# Minibinder mutations against a bacterial PIN domain-containing protein

The target is a bacterial PIN domain-containing protein.

Target sequence: MNGLLLDTHTFLWSLIADEKLSEKAKVLISNPEIPVYVSSVTFWEISLKSALGKLTLSPHTPEDLPAIAEHTMGFLTLPLEVEEAARFYHLPILHKDPFDRMLIWQAISRRLTLVTKDCQFSAYTQYGLSMIW

Starting binder sequence: FSEEDKRIARRLLELASQPNTEENRLKTLILLFRNGIASKRMRKIFLELKDLSFSEIKIRAKEIYEEINQ

Predicted complex (target, then binder):
């Protein structure tokens, strides 16, 4: 295992609502020996939802979050690389949300374990997704 | 205090013994934040220390270590 990739909800809950995390997720995310990644896709989704008025992070703004993830939470930010993005078409379309599919694609291609409450992602385990909650 | 709390307190003291730099202050606070996800006690310690200078954190870390191991 090369570490954990948080989905967008898990990242936000780690910051502002850790009681919503499962006990297993808490144990894993709290372990300093396990690298925890947050994708640029997650930051883009948060920024988009904030612009649409669907998400409020008071007192934080979306542009604060990458520094908070690295400097307060000790997480690693994970860029979406050009070739990685271009190869996304290999992932079967089994789920409607493109943000979710991109996170799933990064988890598969980087051999990261996706931390997610969404059981619907299990459709991708046959394509190499490791997921936990 | 659990054995895990004692282990974390020992690590806290080790980090707080490093030179007074912002990097080492952040490393110390990251230890507490991450462990505070799974431990209410560590969350309280993080909240107490997060706004302190590293000089102040060094003093408090020693006191916290002694409380947890005694």

Every complex here is a computed model, and every binding outcome is a prediction drawn from such models, not a measurement.

## Round 1: F46N

F46, on the binder's third helix, rests against the target's T72. What happens when F46N exchanges its aromatic ring for a small amide?

Prediction: The variant ranks far lower, and the starting design remains the current lead. No reliable bound arrangement emerges. Asparagine is probably too short and polar to replace the ring, which may also support the binder's own fold.

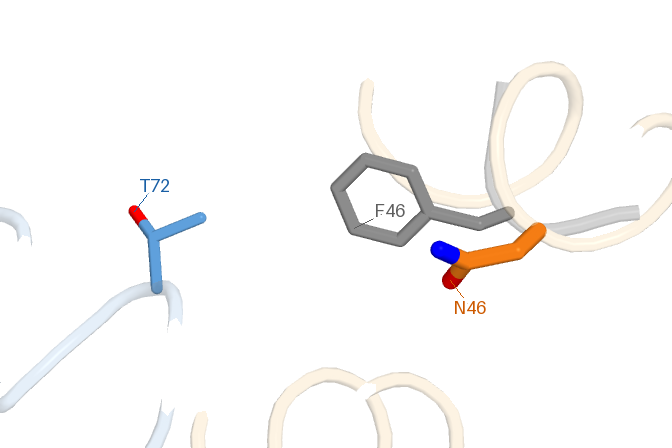
F46N laid onto the earlier pose near target T72, with the old side chain gray, the new one orange and target residues blue. Here and below, any dashes link polar atoms that lie close in one sampled model; the text follows the consensus of the predictions, so the two can differ.

## Round 2: L26E, I30S and N35K

On the binder's second helix, L26 grazes target H71, I30 lies against target H71 and G74, and N35 just reaches target S30. How does the design fare with L26E, I30S and N35K together?

Prediction: It is far inferior by the score, so the current lead stays. Its placement on the target is uncertain. Losing two hydrophobic side chains while adding two charges may be too much, but no single mutation can be blamed.

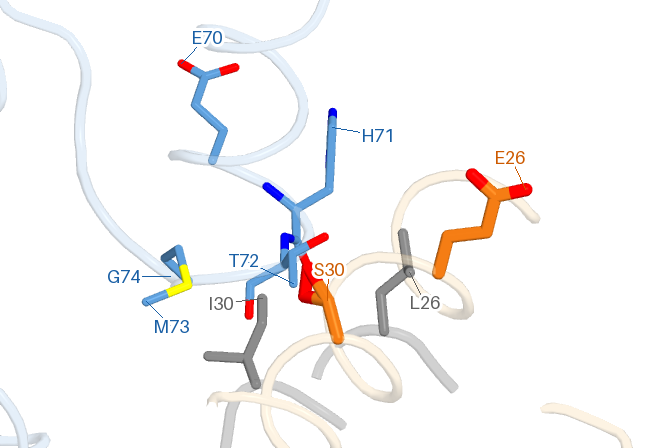
I30S and L26E beside target residues E70 through G74.

## Round 3: N35W

Binder N35 makes only glancing contact with target S30. What does a large aromatic side chain, N35W, do here?

Prediction: The mutation is predicted to be very helpful, and W35 joins the current lead. The tryptophan itself still only brushes target S30, but on the binder's first helix R7 gains a hydrogen bond to target N31 and I8 meets target P32. The benefit may be indirect, with the bulky ring settling that helix against the target loop.

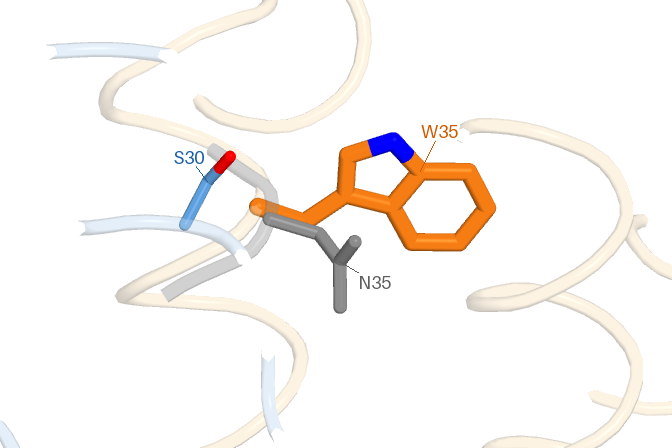
N35W next to target S30.

## Round 4: I30A, F33K and F46Y

Binder I30 now touches target H71, T72 and G74, F33 sits against target L15, T72 and M73, and F46 skims target T72. Where do I30A, F33K and F46Y leave the design?

Prediction: It ranks far lower, and none of the three is kept. A30 contacts target M73, K33 retains T72 and M73 but loses L15, and Y46 still skims T72. Binder R7 and R34 both lose hydrogen bonds to target N31. A charge on a largely hydrophobic patch is a plausible cause, though this round does not isolate it.

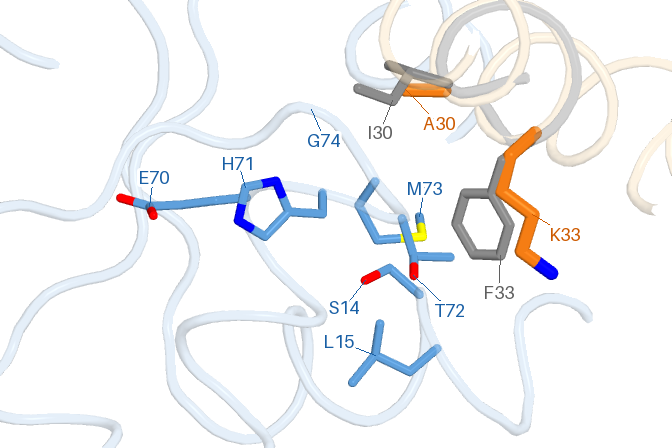
I30A and F33K with target L15, H71, T72, M73 and G74.

## Round 5: R7A

R7, on the binder's first helix, forms a hydrogen bond with target N31. What follows when R7A trims it to a methyl group?

Prediction: The change is predicted to be harmless, with no clear gain, so the current lead keeps R7. A7 has no consistent contact with the target. The hydrogen bond seems dispensable, perhaps because water can satisfy the same groups.

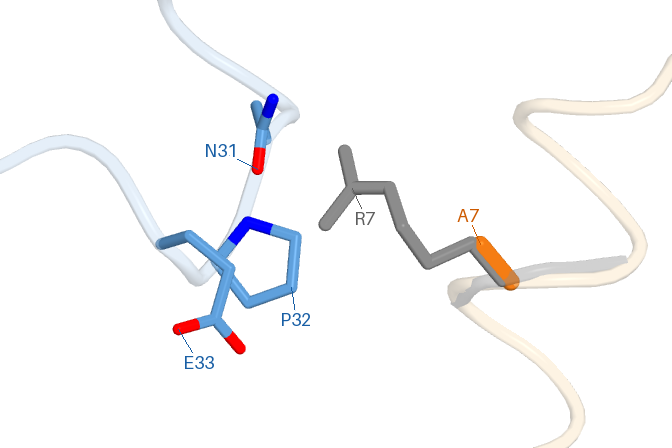
R7A near target N31, P32 and E33.

## Round 6: I37Y

I37, on the binder's second helix, leans on target K26. How does a larger ring bearing a hydroxyl, I37Y, compare?

Prediction: The two rank about equally, and I37 stays. Y37 hydrogen-bonds to the backbone of target S14 and touches S14, D18, L21, K26, I29 and F75. Meanwhile binder R7, I30 and F33 lose their respective contacts with target N31, T72 and L15. Local gains may be cancelled by losses elsewhere.

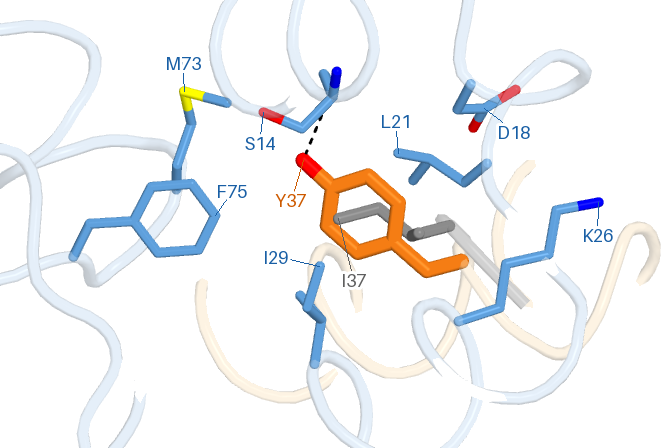
I37Y among target S14, D18, L21, K26, I29 and F75.

## Round 7: I30S

Binder I30 lies against target H71, T72 and G74, where a helix gives way to a loop. What does I30S do on its own?

Prediction: Serine is superior by the score, and this variant becomes the current lead. Binder S30 only lightly touches target H71 through G74, but binder L26 now rests against H71 and binder R34 against G74. A smaller, polar side chain may suit the exposed backbone at this helix end and let its neighbors approach.

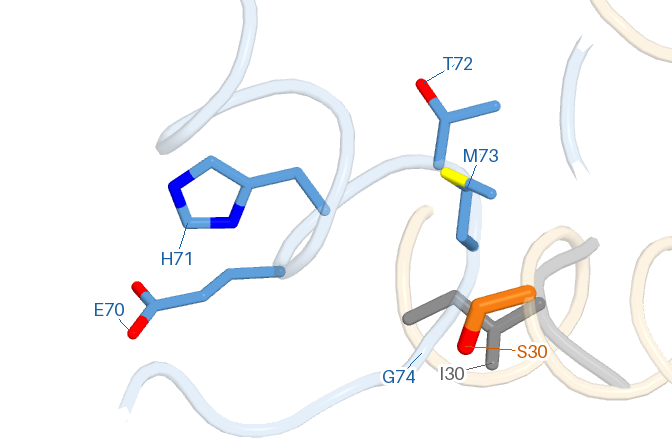
I30S facing target residues E70 through G74.

## Round 8: S30T, L31M and F33L

Binder S30 skims target H71 through G74, L31 meets target P32, and F33 covers target L15, T72 and M73. Each of S30T, L31M and F33L preserves its residue's general character, so what is their combined effect?

Prediction: Together they are predicted to be very harmful, and the current lead stands. The model gives no dependable pose. Reshaping two hydrophobic contacts at once may spoil the fit, although the three effects cannot be separated here.

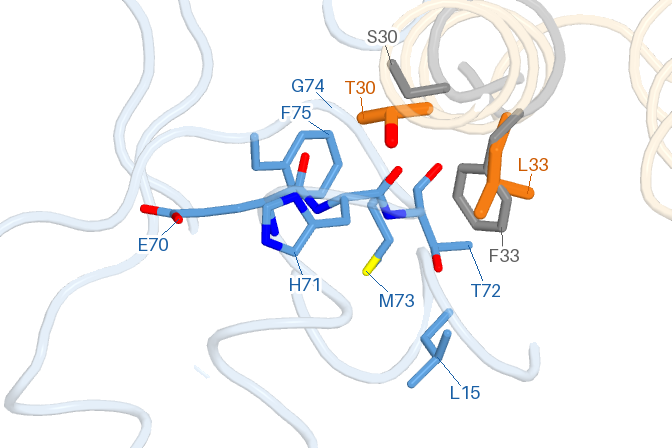
F33L and S30T laid onto the earlier pose, with target L15 and E70 through F75.

## Round 9: L26E, R34M and I37A

Binder R34 hydrogen-bonds to the backbone of target I29, N31 and I34 and lies along M73, G74 and F75. Binder L26 touches target H71, and binder I37 touches target K26. What comes of L26E, R34M and I37A?

Prediction: This combination ranks far lower and is dropped. No convincing complex forms in the model. Methionine cannot donate arginine's hydrogen bonds and alanine offers little surface to target K26, so either loss could contribute.

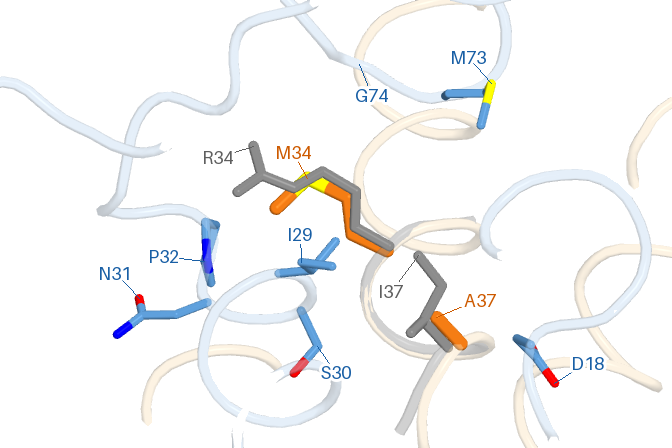
R34M and I37A laid onto the earlier pose, with target D18, I29, N31, M73 and G74.

## Round 10: L26E, S30T and R43K

Binder L26 contacts target H71, binder S30 grazes target H71 through G74, and R43, on the third helix, forms a salt bridge with target D18. What comes of L26E, S30T and R43K?

Prediction: The variant ranks higher, and all three mutations enter the current lead. E26 keeps the contact with target H71 and adds a hydrogen bond to it, T30 fits against target T72, M73 and G74, and K43 preserves the salt bridge. A polar partner for histidine and threonine's extra methyl group could both help, but neither is tested alone. L26E and S30T also appeared in losing combinations, so a poor group result need not condemn every member.

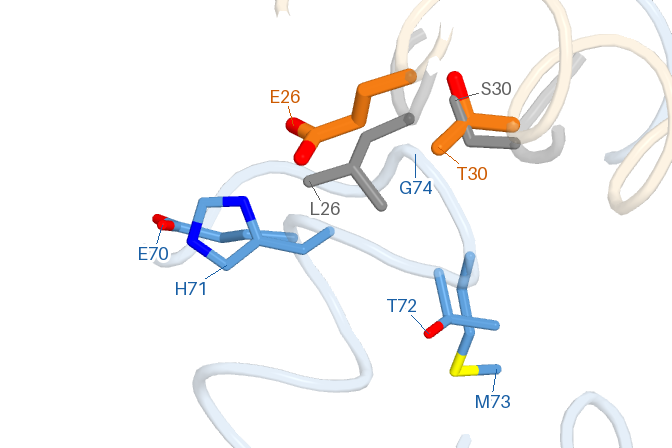
S30T and L26E alongside target residues E70 through G74.

## Round 11: R34W

Binder R34 still bonds to the backbone of target I29, N31 and I34 while resting on M73, G74 and F75. How does another large side chain, R34W, perform?

Prediction: Tryptophan is far inferior by the score, and R34 is retained. The variant has no trustworthy bound position. A rigid ring with a single donor probably cannot reach several backbone carbonyls as arginine's guanidinium group can.

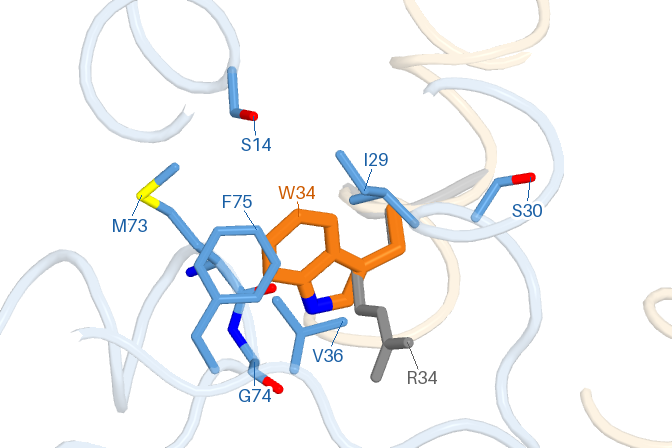
R34W laid onto the earlier pose, with target I29, V36, M73, G74 and F75.

## Round 12: R34L

Besides its backbone hydrogen bonds, binder R34 has close contact with target M73, G74 and F75, a fairly nonpolar stretch. What about a compact hydrophobic residue, R34L?

Prediction: Leucine ranks far lower, leaving the current lead unchanged. The model cannot place this binder with confidence. Hydrophobic surface alone appears insufficient, since leucine has neither the reach nor the donors of arginine.

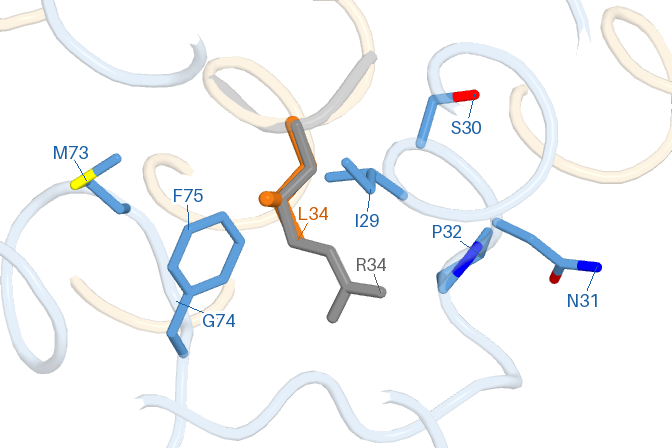
R34L laid onto the earlier pose, with target I29 through P32 and M73 through F75.

## Round 13: F33L

The ring of binder F33 spans target L15, T72 and M73. What happens when F33L is the only mutation?

Prediction: It is predicted to be very harmful, so F33 stays. L33 holds target T72 and M73 but misses L15. Binder E26 loses its hold on target H71, and T30 parts from target G74. New hydrogen bonds, from binder E4 to target N31 and from binder R34 to the backbone of target M73 and G74, do not compensate. The ring's reach to L15, also lost with lysine, probably helps seat the whole helix.

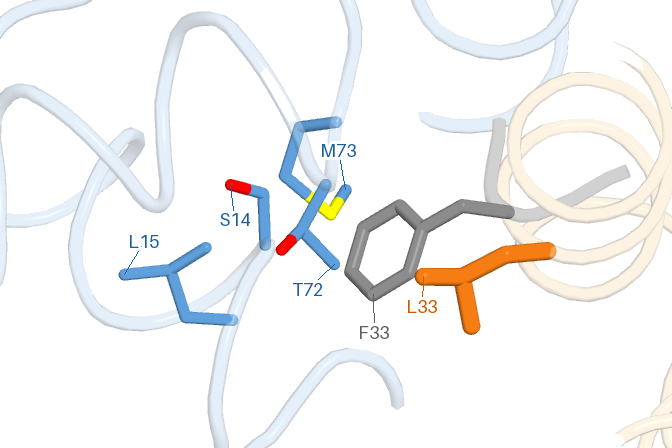
F33L with target S14, L15, T72 and M73.

## Round 14: I37V

Binder I37 rests against target K26. Does shortening it by one carbon, I37V, matter?

Prediction: The variant is about level by the score, and the current lead keeps I37. V37 touches target K26 and also I29. Valine is branched and hydrophobic like isoleucine, which likely lets it do the same job.

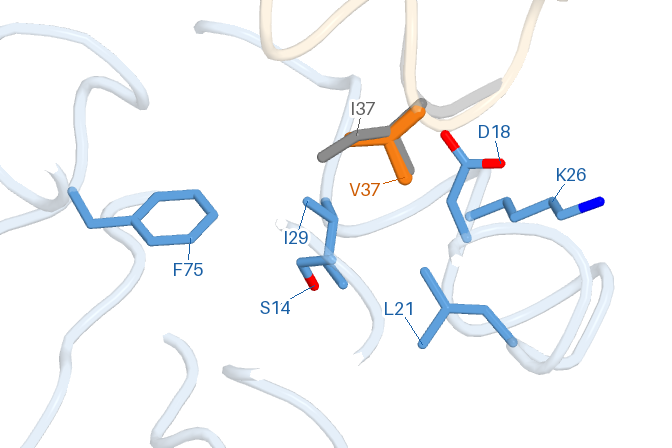
I37V near target L21, K26, I29 and F75.

## Round 15: I37S

Binder I37 again starts in contact with target K26. How does a small polar replacement, I37S, fare?

Prediction: Serine ranks far lower and is not adopted. No well-defined pose results. Since isoleucine, valine and tyrosine all serve, this position seems to need enough nonpolar surface to cover the hydrocarbon part of target K26 and its surroundings.

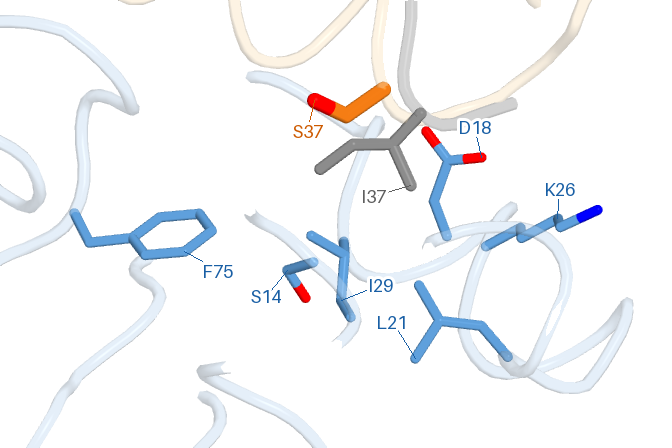
I37S laid onto the earlier pose, near target L21, K26, I29 and F75.

## Round 16: K43R

Binder K43 pairs with target D18 in a salt bridge. What does restoring the original arginine, K43R, do?

Prediction: The reversal is predicted to be harmless but no real improvement, and K43 remains. R43 makes the same salt bridge, so either positive side chain appears adequate. This suggests that the gain in round 10 comes from position 26, position 30 or both.

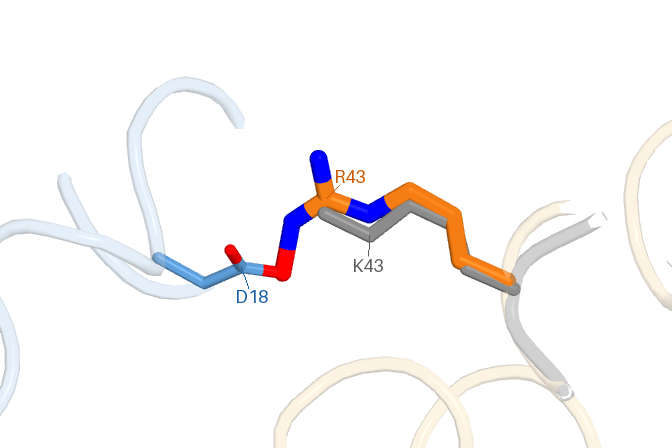
K43R opposite target D18.

## Round 17: G36H

G36, on the binder's second helix, makes only faint contact with target D18. What is the effect of giving it a side chain with G36H?

Prediction: Histidine is inferior by the score, so glycine stays. H36 likewise only grazes target D18, and the contacts do not explain the drop. One possibility is that the ring crowds the binder's neighboring residues.

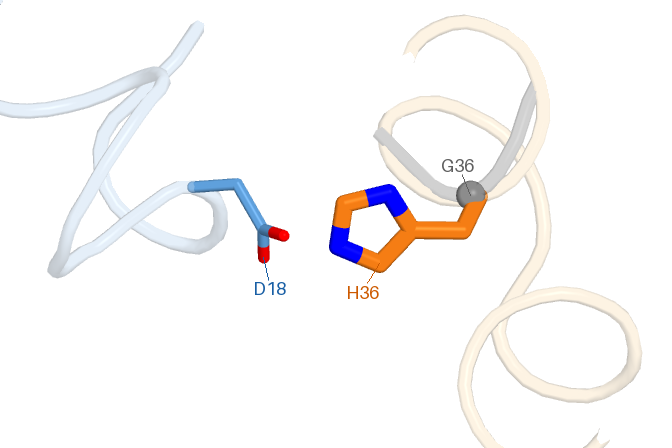
G36H beside target D18.

## Round 18: R34S

Binder R34 links the backbone of target I29, N31 and I34 with the stretch from M73 to F75. How does a small side chain capable of hydrogen bonding, R34S, compare?

Prediction: The variant ranks far lower and is set aside, with no reliable pose to inspect. Serine is presumably too short to span the site. Aromatic, aliphatic and small polar replacements all fare badly, which points to a need for both length and multiple donors.

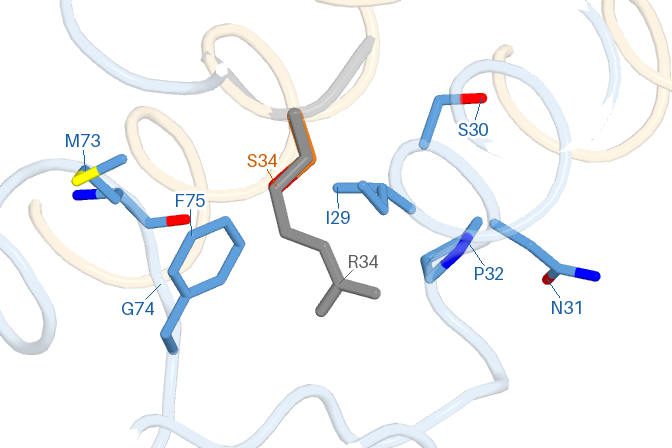
R34S laid onto the earlier pose, with target I29 through P32 and M73 through F75.

## The highest-ranked design

The best design in the series is the current lead from round 10. It differs from the start by L26E, I30T, N35W and R43K, ranks far higher, and has a confidently predicted interface.

Final binder sequence: FSEEDKRIARRLLELASQPNTEENREKTLTLLFRWGIASKRMKKIFLELKDLSFSEIKIRAKEIYEEINQ

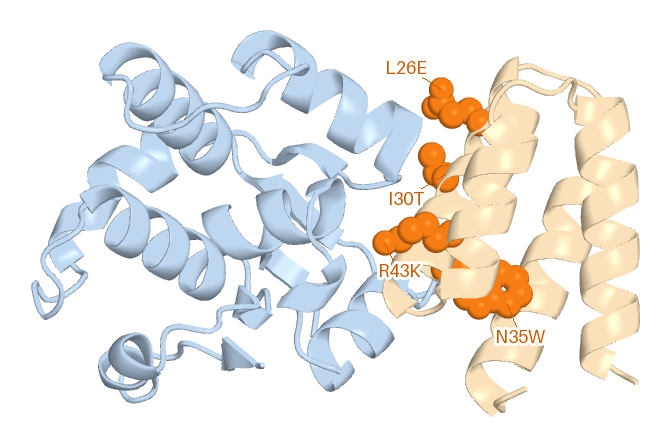
The whole final complex, with the target pale blue, the binder pale orange and the side chains that differ from the start as orange spheres.

## What this target wants from a binder

The predictions favor an interface built on the binder's second helix. At its center, R34 hydrogen-bonds to the backbone of target I29, N31 and I34, and the aromatic F33 covers target L15, T72 and M73. Position 37 needs nonpolar surface against target K26, which isoleucine, valine or tyrosine can supply.

Around that center, the higher-ranked designs have serine or threonine at position 30, facing target T72 through G74, and tryptophan at 35, which seems to help the first helix meet target P32. Binder I8, R11 and L31 all touch that proline in the final model. Glutamate at 26 partners target H71, though its own benefit is not isolated, and either lysine or arginine at 43 pairs with target D18.

The predictions argue against replacing binder R34, shrinking F33 to leucine, or placing serine at 37, asparagine at 46 or histidine at 36. They also caution against valuing added contacts for their own sake, since a variant can gain them and rank no higher.